Mutational variants of a nanobody modelled against a protein adenylyltransferase

The target is a protein adenylyltransferase, an enzyme of the kind that transfers AMP from ATP onto other proteins; the sequence used may be one domain of it. The binder is a nanobody of 121 residues. All structures and binding outcomes described here were computed, and none was measured in a laboratory. Both chains are numbered sequentially from the first residue shown, so nanobody positions may differ from standard antibody numbering.

Target sequence: MGFRKYKYNQIHRTSAMNLEELLRSRRAEILAIAEKYGVRNVRIFGSVARGEADDESDVDLLVEPMPGFTLLKSSAMSRELERLLGRRVDVVSERGLRERIRDRVLKEAVPL

Starting nanobody: QVQLQESGGGLVQPGGSLRLSCAASGRIFSNGEMSWFRQAPGKEREFVAVAYLSDGSTFYADSVQGRFTVSRDDAKNTVYLQMNSLKPEDTAVYYCAITLLEPGYPPELYWGQGTQVTVSA

Backbone model:
Amino acid sequence: MGFRKYKYNQIHRTSAMNLEELLRSRRAEILAIAEKYGVRNVRIFGSVARGEADDESDVDLLVEPMPGFTLLKSSAMSRELERLLGRRVDVVSERGLRERIRDRVLKEAVPL
Amino acid sequence: QVQLQESGGGLVQPGGSLRLSCAASGRIFSNGEMSWFRQAPGKEREFVAVAYLSDGSTFYADSVQGRFTVSRDDAKNTVYLQMNSLKPEDTAVYYCAITLLEPGYPPELYWGQGTQVTVSA
């Protein structure tokens, strides 16, 4: 029985593939989706950014909105990313951060 | 900044082959990613392949796996997409893209202008 390196075309359901490697393998696709929905400066926060993610973790993305970004577009972006990644995805605008958590989220956020 | 120039598109019969080139100018990238996307008329742009410049690994969309191969020439700062066993469904404008990776900065995706590939009898 041989063990194979995980690649983009392999099933993303195996428990051996960590979420960070999935995000790396899909980085260009995530950025293309972000561009379509009018956001930039895509960063990761939450459990993935803290190295605490497991196979049930959501993906939390922090974005900088461009003019015309709306809650409807945020929801549509989240759904498209969920289809791409096979995980729940929350897209949070930097402008939408509540004041009491803003400093913590911005401090923990890491580049995609 | 980075400028990307695609070339190599054209008209080919089903079952034929083409090799696309994407030449990057500007900064030399040891840590970047070069990707191929395509867009057929009336459809959304879709991922085709990515090459990671740091370690040489590659990934492919399911629809092209086993038919398309990414390779590179580091001396020329150029990435290639070898497309074999072409089908009419591969007809699209093919875009080269680079993900710029800098420590401390979010990755950013930059696009070339595209090259047309047409597969028809």

The starting nanobody was modelled against a helical surface of the target running from Arg24 to Lys36, which mixes charged residues with small or greasy ones such as Ala28, Leu31 and Ala32. From the binder, Glu33 formed a salt bridge with target Arg27, Asp55 formed one with Arg24, and Glu44 formed one with Lys36. Binder Leu109 lay against Leu31 and Ala32, and Tyr52 hydrogen-bonded to the backbone of Arg24 and Ser25. Each variant below was built on the best design so far, called the baseline, and compared with it.

The first variant carried the mutation Phe59Leu in CDR2, and it came out ahead of the starting design in the prediction, becoming the new baseline. Phe59 had only grazed target Ser25, whereas Leu59 lightly touched Ser25, Arg26 and Glu29. Nearby, binder Tyr52 kept its hydrogen bond to the backbone of Ser25 and now packed against that residue, but it lost its contacts with Arg24, as did Asp55. These changes point both ways and do not clearly explain the gain.

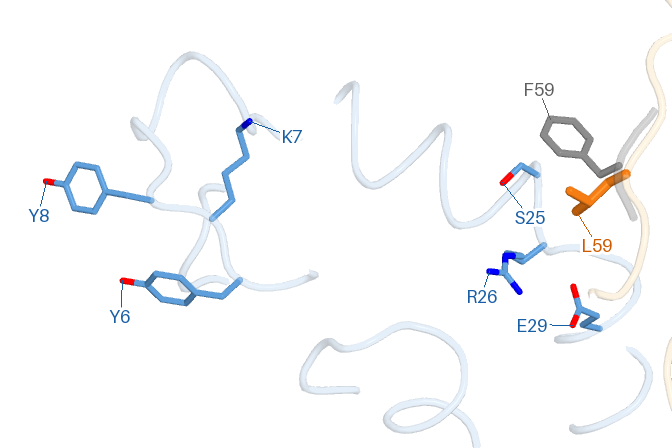
Close-up of Phe59Leu, with the old side chain in gray, the new one in orange and target residues, including Ser25, Arg26 and Glu29, in blue. The close-ups each come from a single predicted structure, whose polar contacts are dashed; the text goes by what most predictions agree on, which may be fewer bonds.

The next variant combined Glu33Ser, Tyr52Ser and Leu109Tyr, and it fell far behind the baseline in the prediction, with no reliable placement on the target. In the baseline, Glu33 paired with target Arg27, Tyr52 held Ser25, and Leu109 sat against Ala28, Leu31 and Ala32. Serine at 33 has no charge to offer Arg27, which may have contributed, but the three mutations were not separated.

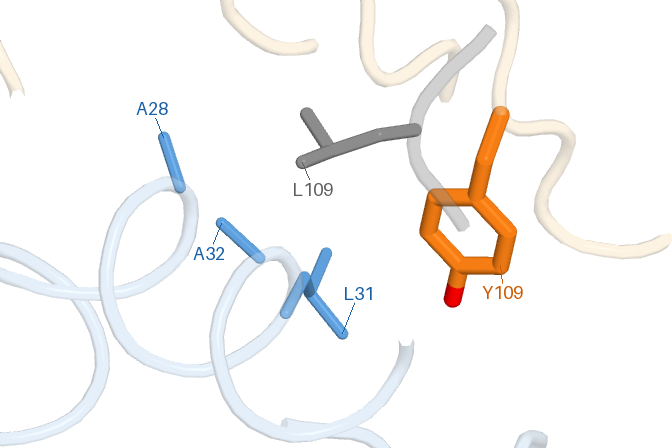
Close-up of Leu109Tyr laid onto the earlier design's pose, with target residues Ala28, Leu31 and Ala32.

Glu108Pro, in CDR3, was tried alone and came out far behind the baseline. Glu108 had formed a salt bridge with target Arg40; with proline, the model no longer settled on a dependable pose. Proline is uncharged and also restricts the backbone, so a disturbed loop is one possible reason for so large a drop.

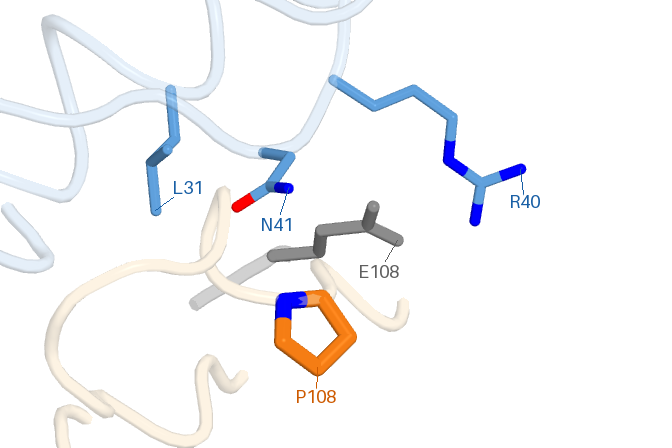
Close-up of Glu108Pro laid onto the earlier design's pose, with target residues Leu31, Arg40 and Asn41.

In CDR1, the mutation Ser35Arg also left its variant far behind in the prediction. Ser35 is a small residue that made only slight contact with target Ala28, and the arginine variant had no trustworthy bound pose. The likeliest reading is one of size: a long, charged side chain probably does not fit where serine did.

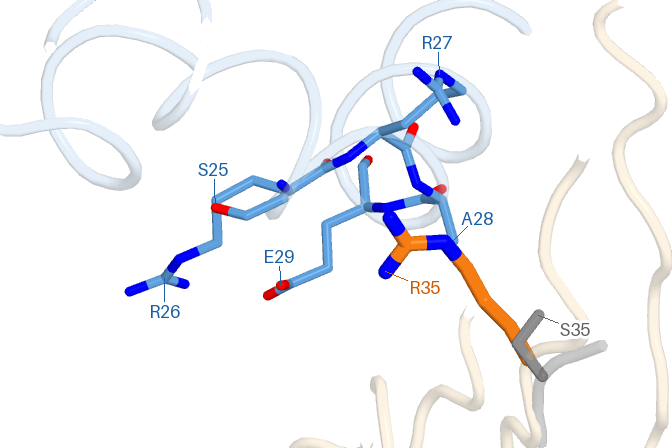
Close-up of Ser35Arg laid onto the earlier design's pose, with target residues including Arg27, Ala28 and Glu29.

Thr99Asp and Leu109Val were then introduced together in CDR3. This variant, too, was predicted far behind the baseline, and its pose could not be relied on. Thr99 had lightly touched target Arg27 and Leu31, while Leu109 covered Ala28, Leu31 and Ala32. Valine is smaller than leucine and may cover that greasy patch less well, though the aspartate could equally be responsible.

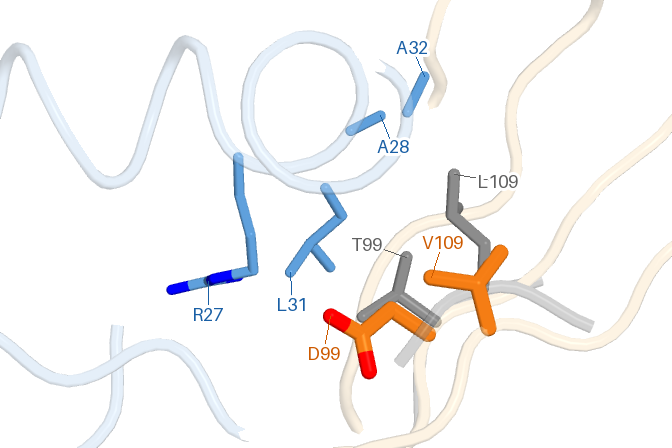
Close-up of Leu109Val and Thr99Asp laid onto the earlier design's pose, with target residues Arg27, Ala28, Leu31 and Ala32.

Pro107Trp gave a variant level with the baseline in the prediction, so the baseline was kept. Pro107 had packed on target Arg27; Trp107 packed instead on Pro111 and Leu112, near the target's C-terminus. Neighbouring Glu108 also gained a hydrogen bond to the backbone of Asn41. The new contacts may simply have offset the one that was lost.

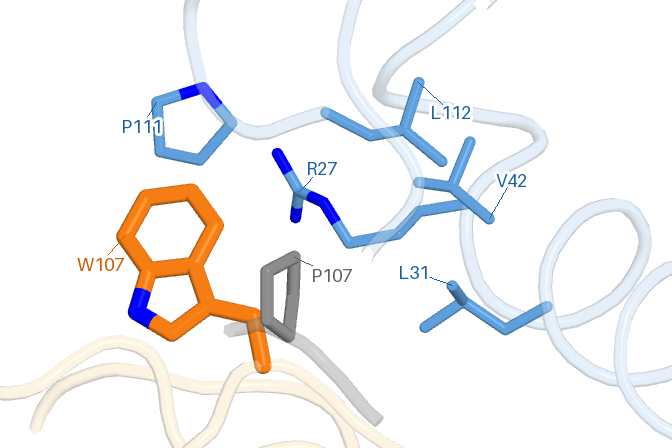
Close-up of Pro107Trp, with target residues including Arg27, Leu31, Pro111 and Leu112.

With Leu59Tyr and Glu108Asp together, the variant came out behind the baseline, and neither mutation was carried forward. Tyr59 touched only Ser25, losing the light contacts with Arg26 and Glu29, and Asp108 gave up the salt bridge with Arg40 for a faint touch on Leu31. Tyr52 packed on Arg24 again and Asp55 recovered its salt bridge there. That recovery evidently did not make up the difference, but which mutation did the harm is unresolved.

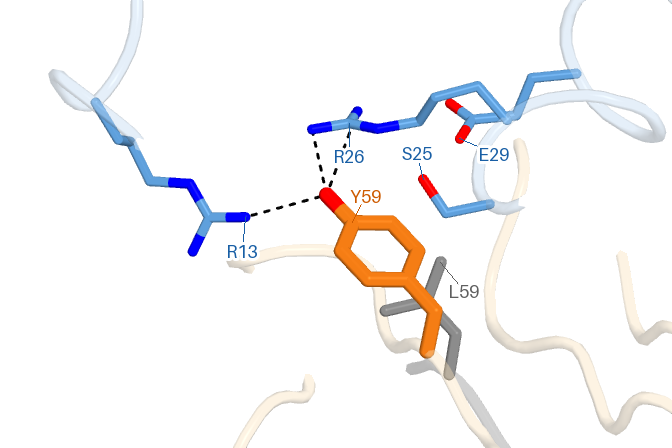
Close-up of Leu59Tyr, with target residues Arg13, Ser25, Arg26 and Glu29.

Ser57Lys, Thr58Ala and Glu108Arg made up the following variant, which came out ahead in the prediction; all three were kept in a new baseline. The nanobody shifted on the target. Ser57 and Thr58 had made no steady contact, but Lys57 now packed on target Tyr6, while Ala58 packed on Phe3 and formed backbone-to-backbone hydrogen bonds with Arg4 and Tyr6. Arg108 lost the salt bridge with Arg40 and only brushed Leu31. The new contacts with the target's N-terminal segment probably helped, although the mutations were not tested apart.

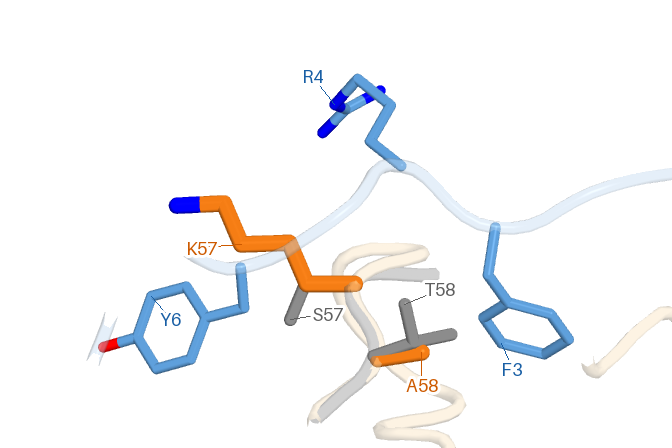
Close-up of Thr58Ala and Ser57Lys, with the old binder laid onto the new pose and target residues Phe3, Arg4 and Tyr6.

Lys57Arg and Pro107Val were added next, and the variant again came out ahead, so both entered the baseline. Lys57 had packed on Tyr6 alone. Arg57 packed on Arg4 and Tyr6, hydrogen-bonded to Tyr6 and formed a salt bridge with Glu21, despite lying close to the like charge of Arg4. Val107 kept its packing on Leu31 but lost that on Arg27 and Leu112. The richer contacts of Arg57 are the more plausible source of the gain, though the pair was not split.

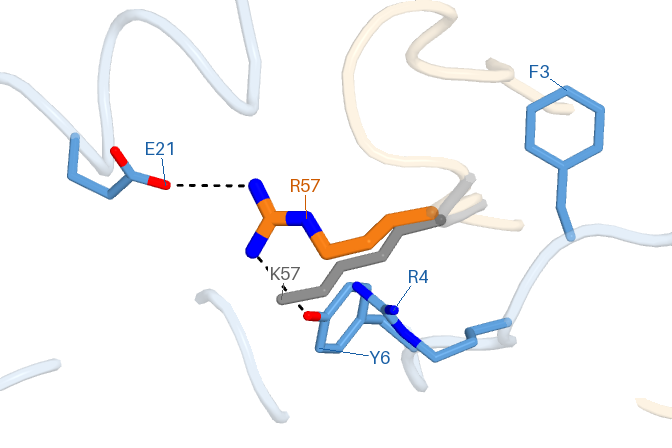
Close-up of Lys57Arg, with target residues Phe3, Arg4, Tyr6 and Glu21.

A variant with Asp55Pro and Leu109Phe finished about even with this baseline, which therefore stood. Asp55 had made slight contact with target Arg4, and Pro55 made none that lasted. Phe109 packed on the same residues as Leu109: Ala28, Leu31 and Ala32. The pose moved, giving Thr99 packing on Arg27 and Leu31 and Trp111 packing on Ala32, while Ala51 and Leu53 lost Phe3 and Glu33 no longer packed on Arg27. Gains and losses appear to have roughly cancelled.

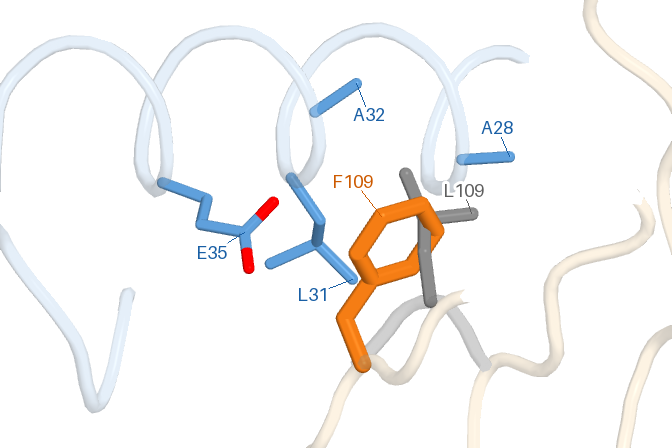
Close-up of Leu109Phe, with target residues Ala28, Leu31, Ala32 and Glu35.

Glu33Thr, Gly56Tyr and Leu109Phe together put a variant far behind the baseline in the prediction, without a credible pose. Glu33 had been paired with Arg27, and Gly56 had shared a backbone-to-backbone hydrogen bond with target Arg4. Since Leu109Phe had just been tolerated in other company, suspicion falls on the loss of negative charge at 33 or the added bulk at 56, but this remains an inference.

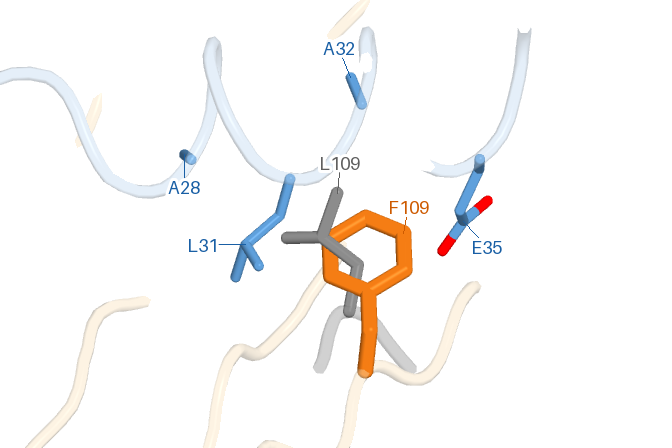
Close-up of Leu109Phe laid onto the earlier design's pose, with target residues Ala28, Leu31, Ala32 and Glu35.

Ala51Lys, a single mutation in CDR2, came out neither clearly ahead nor behind, and the baseline was unchanged. Ala51 had packed on target Phe3; Lys51 had no lasting contact. The pose shifted, and Leu53 lost Phe3, Gly56 lost its hydrogen bond with Arg4, and Arg57 lost its packing on Tyr6. The contacts do not explain why the prediction held level despite these losses.

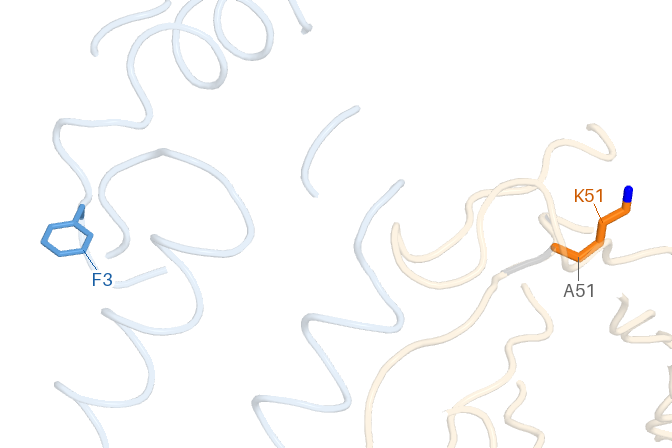
Close-up of Ala51Lys, with target residue Phe3.

Glu33Asn and Arg108Ile were paired in a variant that dropped far behind the baseline, again with no pose to trust. Glu33 had packed on Arg27 and formed a salt bridge with it, while Arg108 only skimmed Leu31. Asparagine is polar but uncharged and cannot replace that salt bridge, which may account for much of the drop; the part played by isoleucine is unknown.

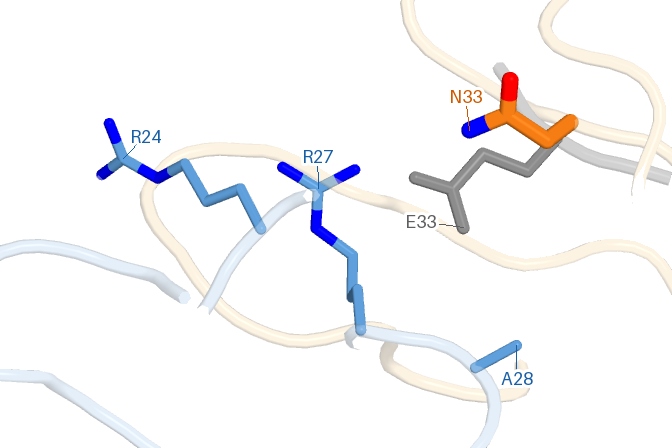
Close-up of Glu33Asn laid onto the earlier design's pose, with target residues Arg24, Arg27 and Ala28.

Ser35Gln, made alone, came out far behind in the prediction and yielded no firm placement. Serine had touched Ala28 only lightly. Glutamine carries no charge, so its greater size is the simplest explanation.

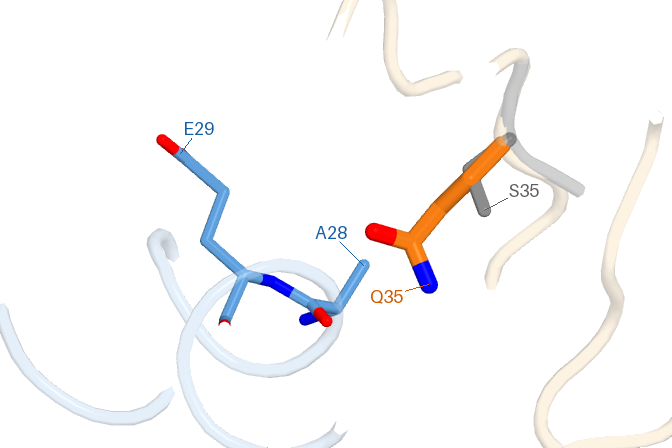
Close-up of Ser35Gln laid onto the earlier design's pose, with target residues Ala28 and Glu29.

Ser35Lys, Leu53Thr and Arg57Leu formed a variant that was likewise predicted far behind, its binding pose unresolved. Leu53 had packed on Phe3, and Arg57 had held Tyr6 and Glu21. Leucine at 57 cannot form a salt bridge with Glu21, and lysine at 35 is again much larger than serine; either could have contributed.

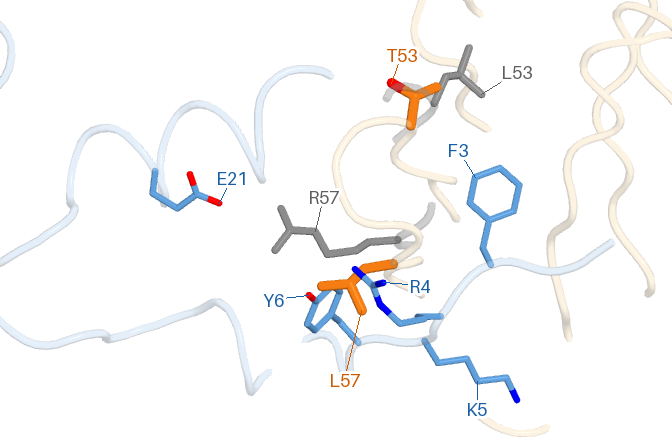
Close-up of Arg57Leu and Leu53Thr laid onto the earlier design's pose, with target residues including Phe3, Arg4, Tyr6 and Glu21.

Tyr52Asp, Leu101Val and Leu109Phe were combined in a variant that came out far behind the baseline, with no dependable pose. Tyr52 had packed on Ser25 and hydrogen-bonded to its backbone, and Leu101 had packed on Arg27. Aspartate lacks tyrosine's aromatic ring and valine is smaller than leucine, so contact may have been lost at both places, but the shares cannot be told apart.

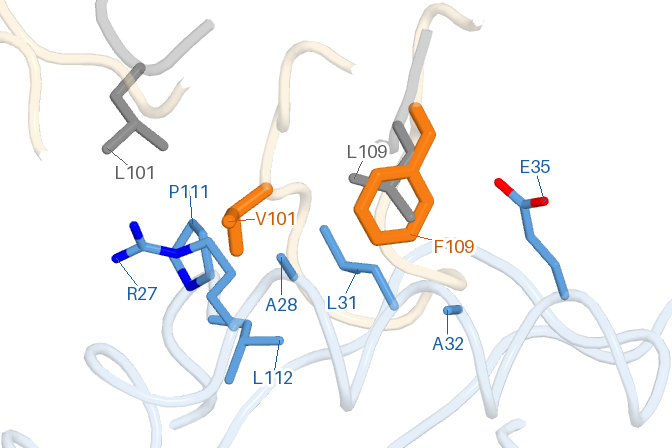
Close-up of Leu109Phe and Leu101Val laid onto the earlier design's pose, with target residues including Arg27, Ala28, Leu31 and Ala32.

The best design overall was therefore the baseline set by Lys57Arg and Pro107Val. It differs from the starting nanobody by Ser57Arg, Thr58Ala, Phe59Leu, Pro107Val and Glu108Arg, and it came out far ahead of that start in the prediction, with a well-defined modelled interface.

Best design: QVQLQESGGGLVQPGGSLRLSCAASGRIFSNGEMSWFRQAPGKEREFVAVAYLSDGRALYADSVQGRFTVSRDDAKNTVYLQMNSLKPEDTAVYYCAITLLEPGYPVRLYWGQGTQVTVSA

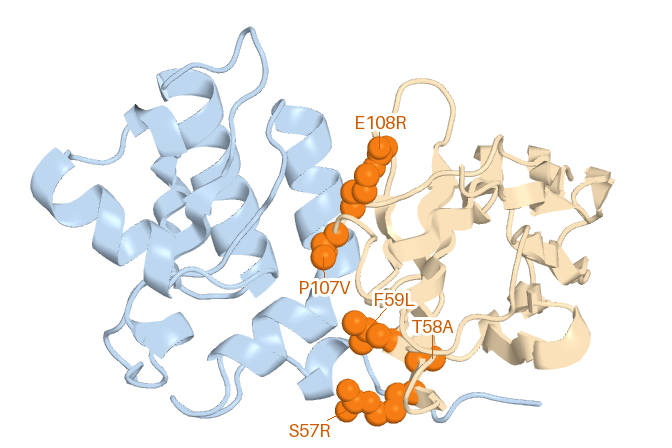
The whole final complex, with the target in pale blue, the binder in pale orange and the side chains that differ from the start as orange spheres.

Taken together, the predictions favor a binder that grips both the helical surface and the target's N-terminal segment. On the helices, they favor an acidic residue at 33 facing Arg27: serine, threonine and asparagine all appeared in variants that fell far behind, though always with other mutations. Position 35 should stay small, since arginine and glutamine each failed there alone. Leucine at 109 suits the patch of Ala28, Leu31 and Ala32; phenylalanine held level once but also appeared in failed combinations, as did tyrosine and valine. Tyr52 and Leu101 are best kept, on weaker evidence, because they were changed only within failed groups.

Along the N-terminal segment, the favored pattern is arginine at 57, reaching Tyr6 and Glu21, beside a small alanine at 58 that packs on Phe3 and allows backbone pairing with Arg4 and Tyr6. Gly56 also pairs there, and bulk at that position is a risk not tested alone. Leucine at 59 was predicted better than phenylalanine, and in the best design it packs on Tyr8. Some positions looked more forgiving: lysine at 51 and tryptophan at 107 each held level. At 108, arginine accompanied a gain, whereas proline alone was strongly disfavored. What the predictions most advise against is removing the charge at 33, enlarging 35 or placing proline at 108.